The target is the transcriptional activator RfaH.

Target sequence: MSDKQWFAIRVKPRQESLAAANLERQGFEVYLPMINTRISHAGKVSWQPRPFFAGYLFVHLSIDEQRWTTIRSTVGVLAPVAFGTFYPPLSDQVIALLQARHDENGLIAVSSTPESPFRAGEKVRMLDGAMKGLEGVFIEMRGQDRALILLDWMKKSMRVVADTAVLASGRR

Starting binder sequence: SITPDGKEDLPESLLQAYIEALLSMEEEEAKEIIRRMVPHIVPRQREFMEFVYENFKELKKAFNQ

This is the structural model for those sequences.
Amino acid sequence: MSDKQWFAIRVKPRQESLAAANLERQGFEVYLPMINTRISHAGKVSWQPRPFFAGYLFVHLSIDEQRWTTIRSTVGVLAPVAFGTFYPPLSDQVIALLQARHDENGLIAVSSTPESPFRAGEKVRMLDGAMKGLEGVFIEMRGQDRALILLDWMKKSMRVVADTAVLASGRR
Amino acid sequence: SITPDGKEDLPESLLQAYIEALLSMEEEEAKEIIRRMVPHIVPRQREFMEFVYENFKELKKAFNQ
Repeated sequence: MSDKQWFAIRVKPRQESLAAANLERQGFEVYLPMINTRISHAGKVSWQPRPFFAGYLFVHLSIDEQRWTTIRSTVGVLAPVAFGTFYPPLSDQVIALLQARHDENGLIAVSSTPESPFRAGEKVRMLDGAMKGLEGVFIEMRGQDRALILLDWMKKSMRVVADTAVLASGRR
Repeated sequence: SITPDGKEDLPESLLQAYIEALLSMEEEEAKEIIRRMVPHIVPRQREFMEFVYENFKELKKAFNQ
């Protein structure tokens, strides 16, 4: 049982590491996931760590540590993610899954798993069959060639498992 | 980011992280959080979160497989 939860903090773009360091100096437990990114400069290619969620980092807070004014005033921080007066938590499980993706250098690994043809949340369109032309949202792969999608039907969304061969990106 | 009318427009990856967190929770706890989120996010994300609310049991089962 954990008395702490994770919270997303919106930070100034390109100041994610600075904000993380300042929050850590104030005693907060911070997670800033980084991914190795290909960069081309003056005709040379190199790989550099970049924030996985550009403009965001996470803090792990117990109820006694929810010092939002202190967080909001930290150099590099714009604001906690908030819906009105509500700060939405992320579970330890979700953050642990991100942390499990780190390679030996502490960076989120570029995927070496079989490729999904679509990203979670990506709009897709049915190319064939009784539902041809309907649009929906890709959720996840269900095996090697099947996908769970949420189709939009007359302002309702329906869960459907479809062959990826009959799906296309929603780009038109 | 924050729209001019004060709504959150979450990056897709962050929205996915929230959905995964919700599907890891007990149904009533997750639904309470969704109710608190919906008025403050952009309409496209609101519609998606309402779908998660209405289909929570099926989505949770699919997520855990």

All structures and binding effects here are model predictions, and experiments might show something different.

## Mutant 1: L14M

Binder L14, in the first helix, rests against target A8, Y56 and F58. With methionine in its place, predicted binding is greatly reduced from that of the starting design, which remains the reference. No reliable bound pose emerges. In this background, a flexible methionine may fill the aromatic patch less firmly than a branched leucine.

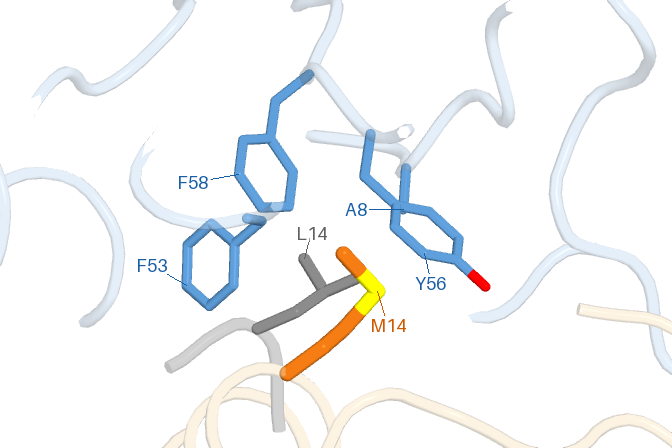
L14M beside target A8, F53, Y56 and F58, with the old side chain gray, the new one orange and target residues blue. In every panel, a dashed line is a polar contact in that particular model; the text counts only contacts that most of the models share.

## Mutant 2: I2Q and P11M

Binder I2, in the first strand, grazes target R10, while the binder's loop residue P11 lies against target Y56. Predicted affinity decreases sharply, and the binder's placement becomes uncertain. Losing proline may loosen the loop before the first helix, but the two effects cannot be separated.

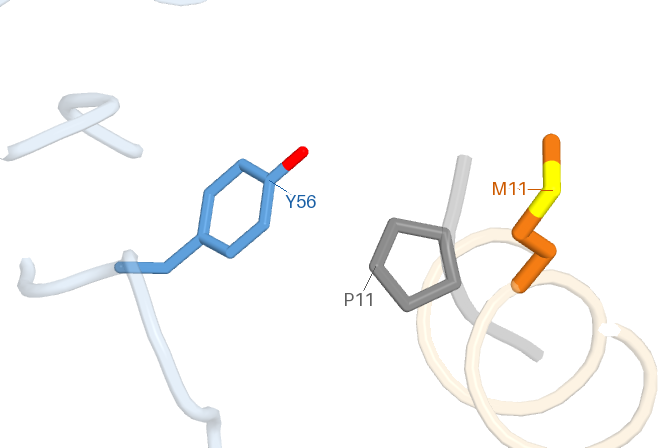
P11M overlaid on the reference pose, beside target Y56.

## Mutant 3: I2V and H40R

Valine shortens binder I2, near target R10. Arginine replaces the binder's loop residue H40, which touches target F83 and G84 and hydrogen-bonds to the G84 backbone. The pair is predicted to be deleterious and yields no dependable pose. A long arginine may fit this target loop less well than a compact ring, though I2V could also contribute.

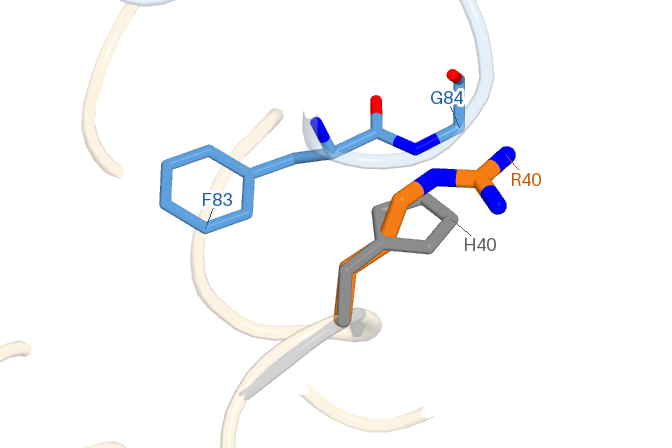
H40R overlaid on the reference pose, beside target F83 and G84.

## Mutant 4: Y18M and M37V

Binder Y18, in the first helix, meets target P88 and L90, and binder M37, in the second, meets target F83. Changing both is expected to hurt badly, and the binding mode is unresolved. Both replacements are smaller, so they probably cover less of this hydrophobic surface.

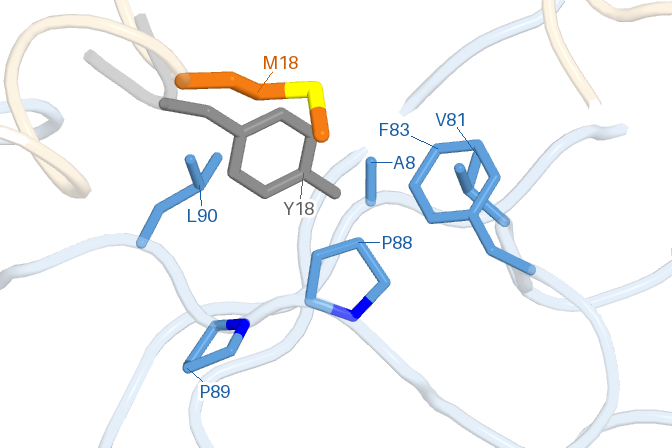
Y18M among target A8, V81, F83, P88, P89 and L90.

## Mutant 5: E20W and R36W

Binder E20, in the first helix, only brushes target V94, while binder R36, in the second, lies against target F86. With tryptophan at both sites, predicted binding is reduced. The binder shifts, with W20 against target V94 and W36 both touching target F86 and hydrogen-bonding to the target F83 backbone. These added contacts do not explain the loss, though accommodating two large rings may disturb the fit elsewhere.

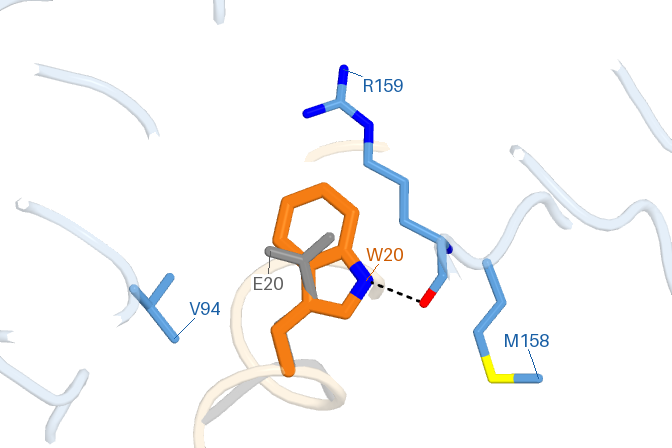
E20W with the old binder overlaid on the new pose, near target V94, M158 and R159.

## Mutant 6: E29R

Binder E29 sits in the second helix and has no consistent contact with the target. Reversing its charge is predicted to be strongly deleterious. The mutant cannot be placed reliably, and the contacts offer no explanation.

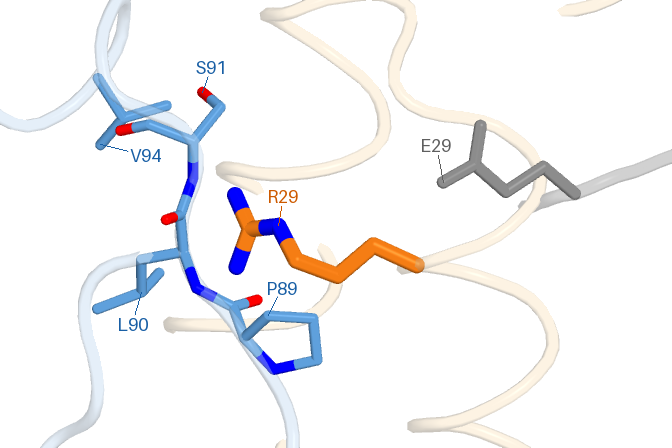
E29R overlaid on the reference pose, near target P89, L90, S91 and V94.

## Mutant 7: E8L and R44Y

Binder E8, in the second strand, leans on target F83, whereas binder R44, in the third helix, has no lasting target partner. Predicted affinity decreases steeply with these changes. No clear pose remains to show which of them is responsible.

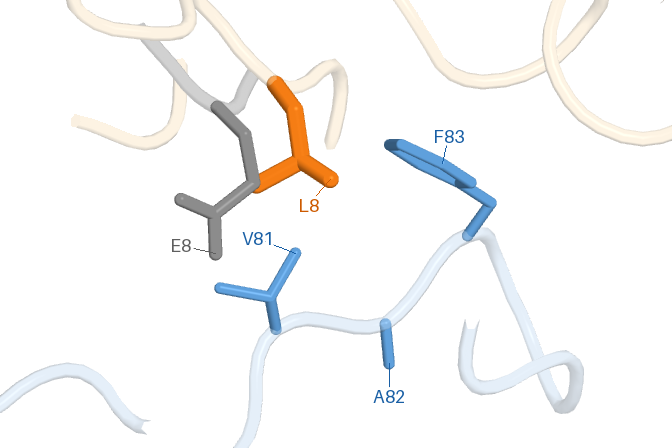
E8L beside target V81, A82 and F83.

## Mutant 8: M37V

Binder M37, which touches target F83, now changes on its own. Predicted binding is greatly reduced, with no trustworthy pose. Valine is probably too short to pack well against the ring, and it also suits a helix less well. This change could account for the loss in mutant 4, leaving the effect of Y18M unknown.

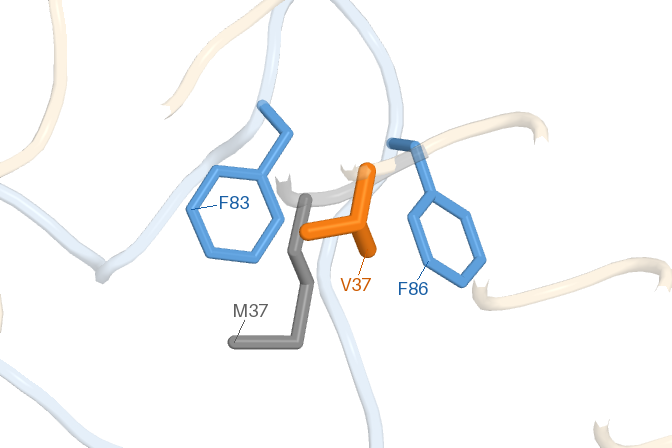
M37V beside target F83 and F86.

## Mutant 9: L14M and A17L

Binder L14 contacts target A8, Y56 and F58, and one helical turn later, binder A17 scarcely reaches target L90 and V94. Predicted binding is greatly improved, and this mutant becomes the reference.

In a shifted pose, binder M14 meets target F53, Y56 and F58, while binder L17 reaches target F53, F58, L90, V94 and L98. Binder A21 also gains contact with target V94, and binder E47 with target K156. Leucine likely fills a hydrophobic hollow that alanine leaves empty. Since L14M alone is predicted to hurt, A17L appears to drive the gain, either by itself or by creating a fit that suits methionine.

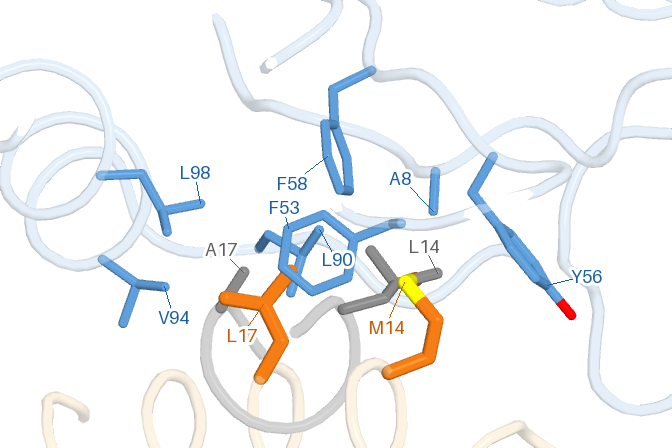
L14M and A17L among target A8, F53, Y56, F58, L90, V94 and L98.

## Mutant 10: S13I

Binder S13, in the first helix, touches target F53. Isoleucine here is predicted to be neutral and is not kept. It reaches target F52 as well as F53, but the pose moves and binder E47 leaves target K156. The extra hydrophobic contact may merely offset the cost of that movement.

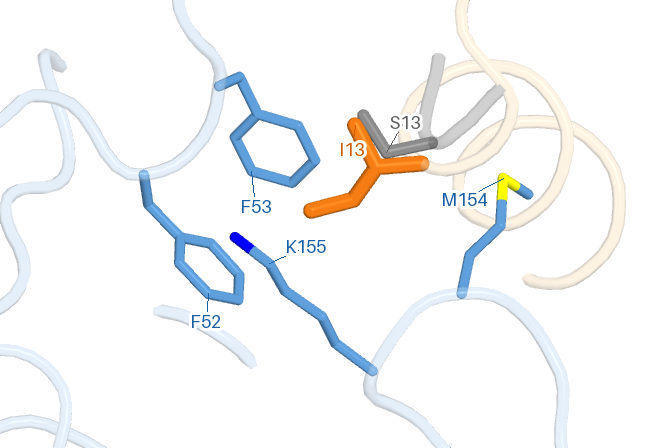
S13I near target F52, F53, M154 and K155.

## Mutant 11: E8L

Leucine replaces binder E8, beside target F83, this time as a single change. Predicted affinity decreases. The new side chain still touches target F83, so the contacts leave the loss unexplained.

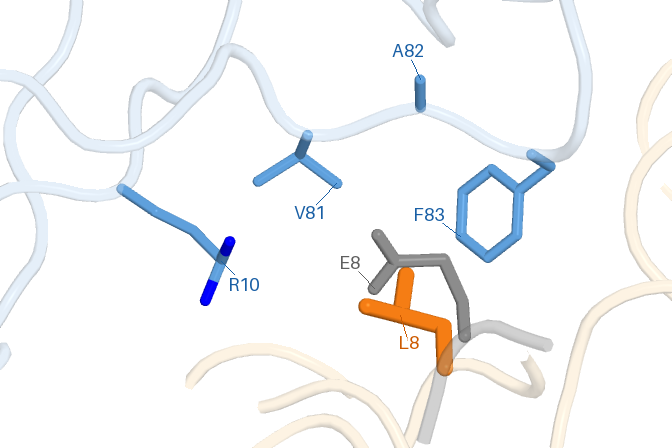
E8L near target R10, V81, A82 and F83.

## Mutant 12: P11V and M37Y

Binder P11 rests on target Y56, and binder M37 on target F83. Together the changes are expected to hurt severely. Both contacts persist, binder Y37 adds target F86, and binder I2 settles against target R10. However, binder S24 loses its hydrogen bond to target S91, and binder E47 parts from target K156. A looser loop or a bulky tyrosine may unsettle the wider interface.

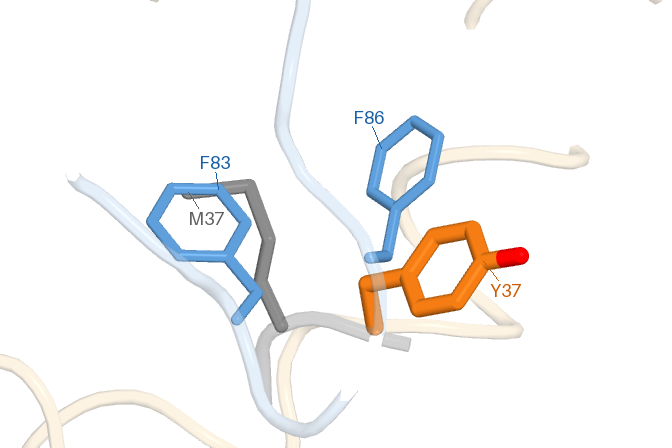
M37Y beside target F83 and F86.

## Mutant 13: E29R

Binder E29, still without a stable target contact, changes to arginine in the background carrying M14 and L17. Predicted affinity increases, making this the new reference. Binder R29 only skims target Q5 and P89, but binder L10 now meets target F83, and binder M37 extends to target F86 and P88. The benefit may be indirect. The contrast with mutant 6 suggests that it depends on a well-seated first helix.

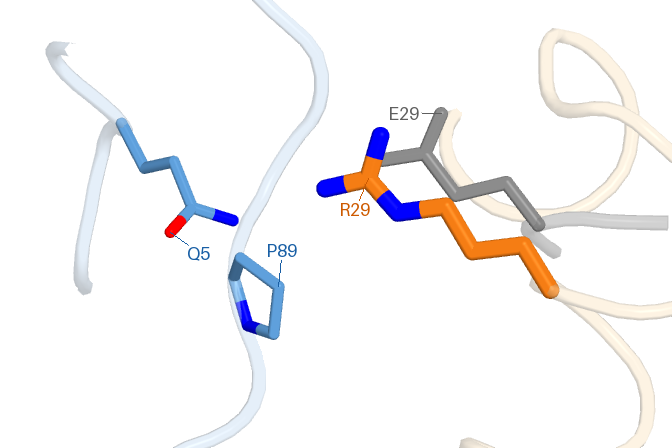
E29R near target Q5 and P89.

## Mutant 14: P11W and F48M

Binder P11 contacts target Y56, and binder F48, in the third helix, lies against target M158. The combination is predicted to be highly deleterious. Binder W11 moves to target F53 and A54, while binder M48 only grazes target M158, R159 and V160. Binder E8 gains a salt bridge to target R10, but binder S24 loses target Q93, and binder M37 loses target F86 and P88. Either the displaced loop contact or the missing phenyl ring could be responsible.

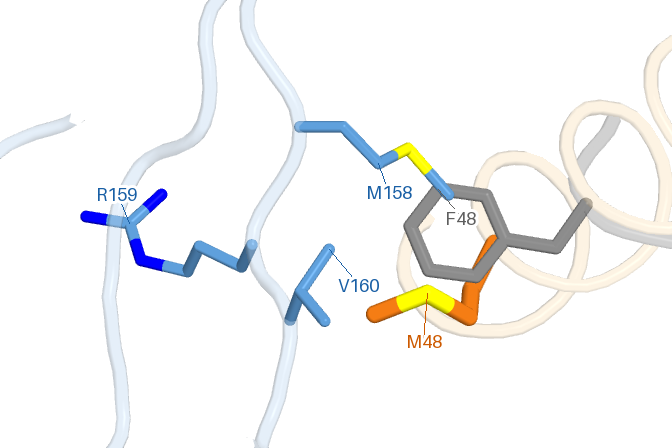
F48M near target M158, R159 and V160.

## Mutant 15: E8V and A21S

Binder E8 touches target F83, and binder A21, in the first helix, sits against target L90 and V94. The pair is predicted to be beneficial, and both changes enter the reference. These contacts remain, and binder S21 adds a hydrogen bond to the target S91 backbone. Farther away, binder F63 gains contact with target V160 and a backbone hydrogen bond to target R146. Serine plausibly adds a polar bond without crowding, while valine suits a strand, but neither change is tested alone.

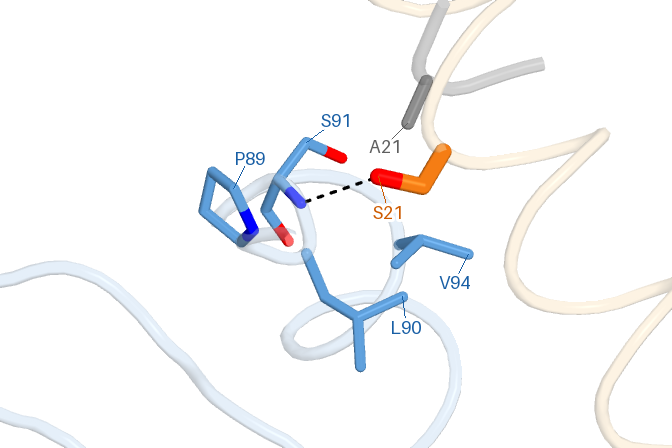
A21S beside target P89, L90, S91 and V94.

## Mutant 16: L10W and F48D

The binder's loop residue L10 touches target F83, and binder F48 now lies against target K156 and S157. Predicted binding is reduced, so the reference stands. Binder W10 reaches target V81 and F83, but binder D48 holds no consistent contact. Binder M37 loses target P88, binder H40 no longer packs against target G84, and binder F63 loses its bond to target R146. The small, charged aspartate may release the third helix, or tryptophan may crowd its neighbours.

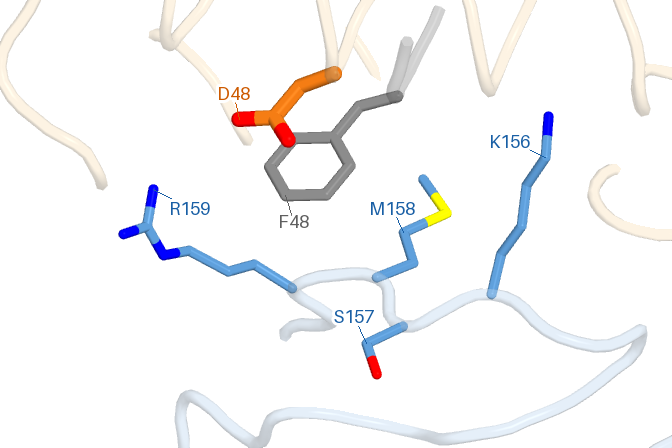
F48D near target K156, S157, M158 and R159.

## What the predictions favor

The best design overall is mutant 15, which carries E8V, L14M, A17L, A21S and E29R. Its modelled interface is confident, and its predicted binding is greatly improved over the start.

Final binder sequence: SITPDGKVDLPESMLQLYIESLLSMEEERAKEIIRRMVPHIVPRQREFMEFVYENFKELKKAFNQ

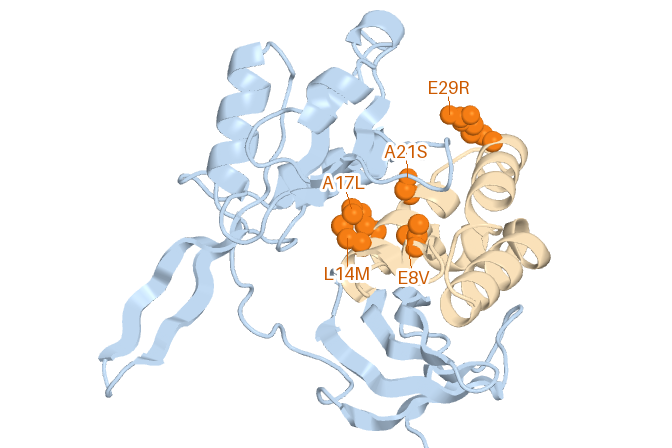
The final complex, with the target pale blue, the binder pale orange and side chains that differ from the start as orange spheres.

Above all, the predictions favor a first helix that fills the hydrophobic surface formed by target F53, Y56, F58, L90 and V94. Leucine suits binder position 17, and methionine at 14 is favored only alongside it. A small serine at binder position 21 can bond to the target backbone and is favored together with valine at 8.

A second patch, around target F83, F86 and P88, is covered by binder V8, L10, Y18, I33, R36, M37, H40 and I41. The clearest preference here is for a long, flexible methionine over valine at binder position 37. Nearby, binder R29 is expected to help only with M14 and L17 in place.

The predictions also favor keeping the binder's rigid P11 and aromatic F48, although that evidence comes from paired changes. They argue against leucine at binder position 8 and against adding bulk simply to gain contacts: every mutant that introduces tryptophan or tyrosine, always as part of a pair, has lower predicted affinity.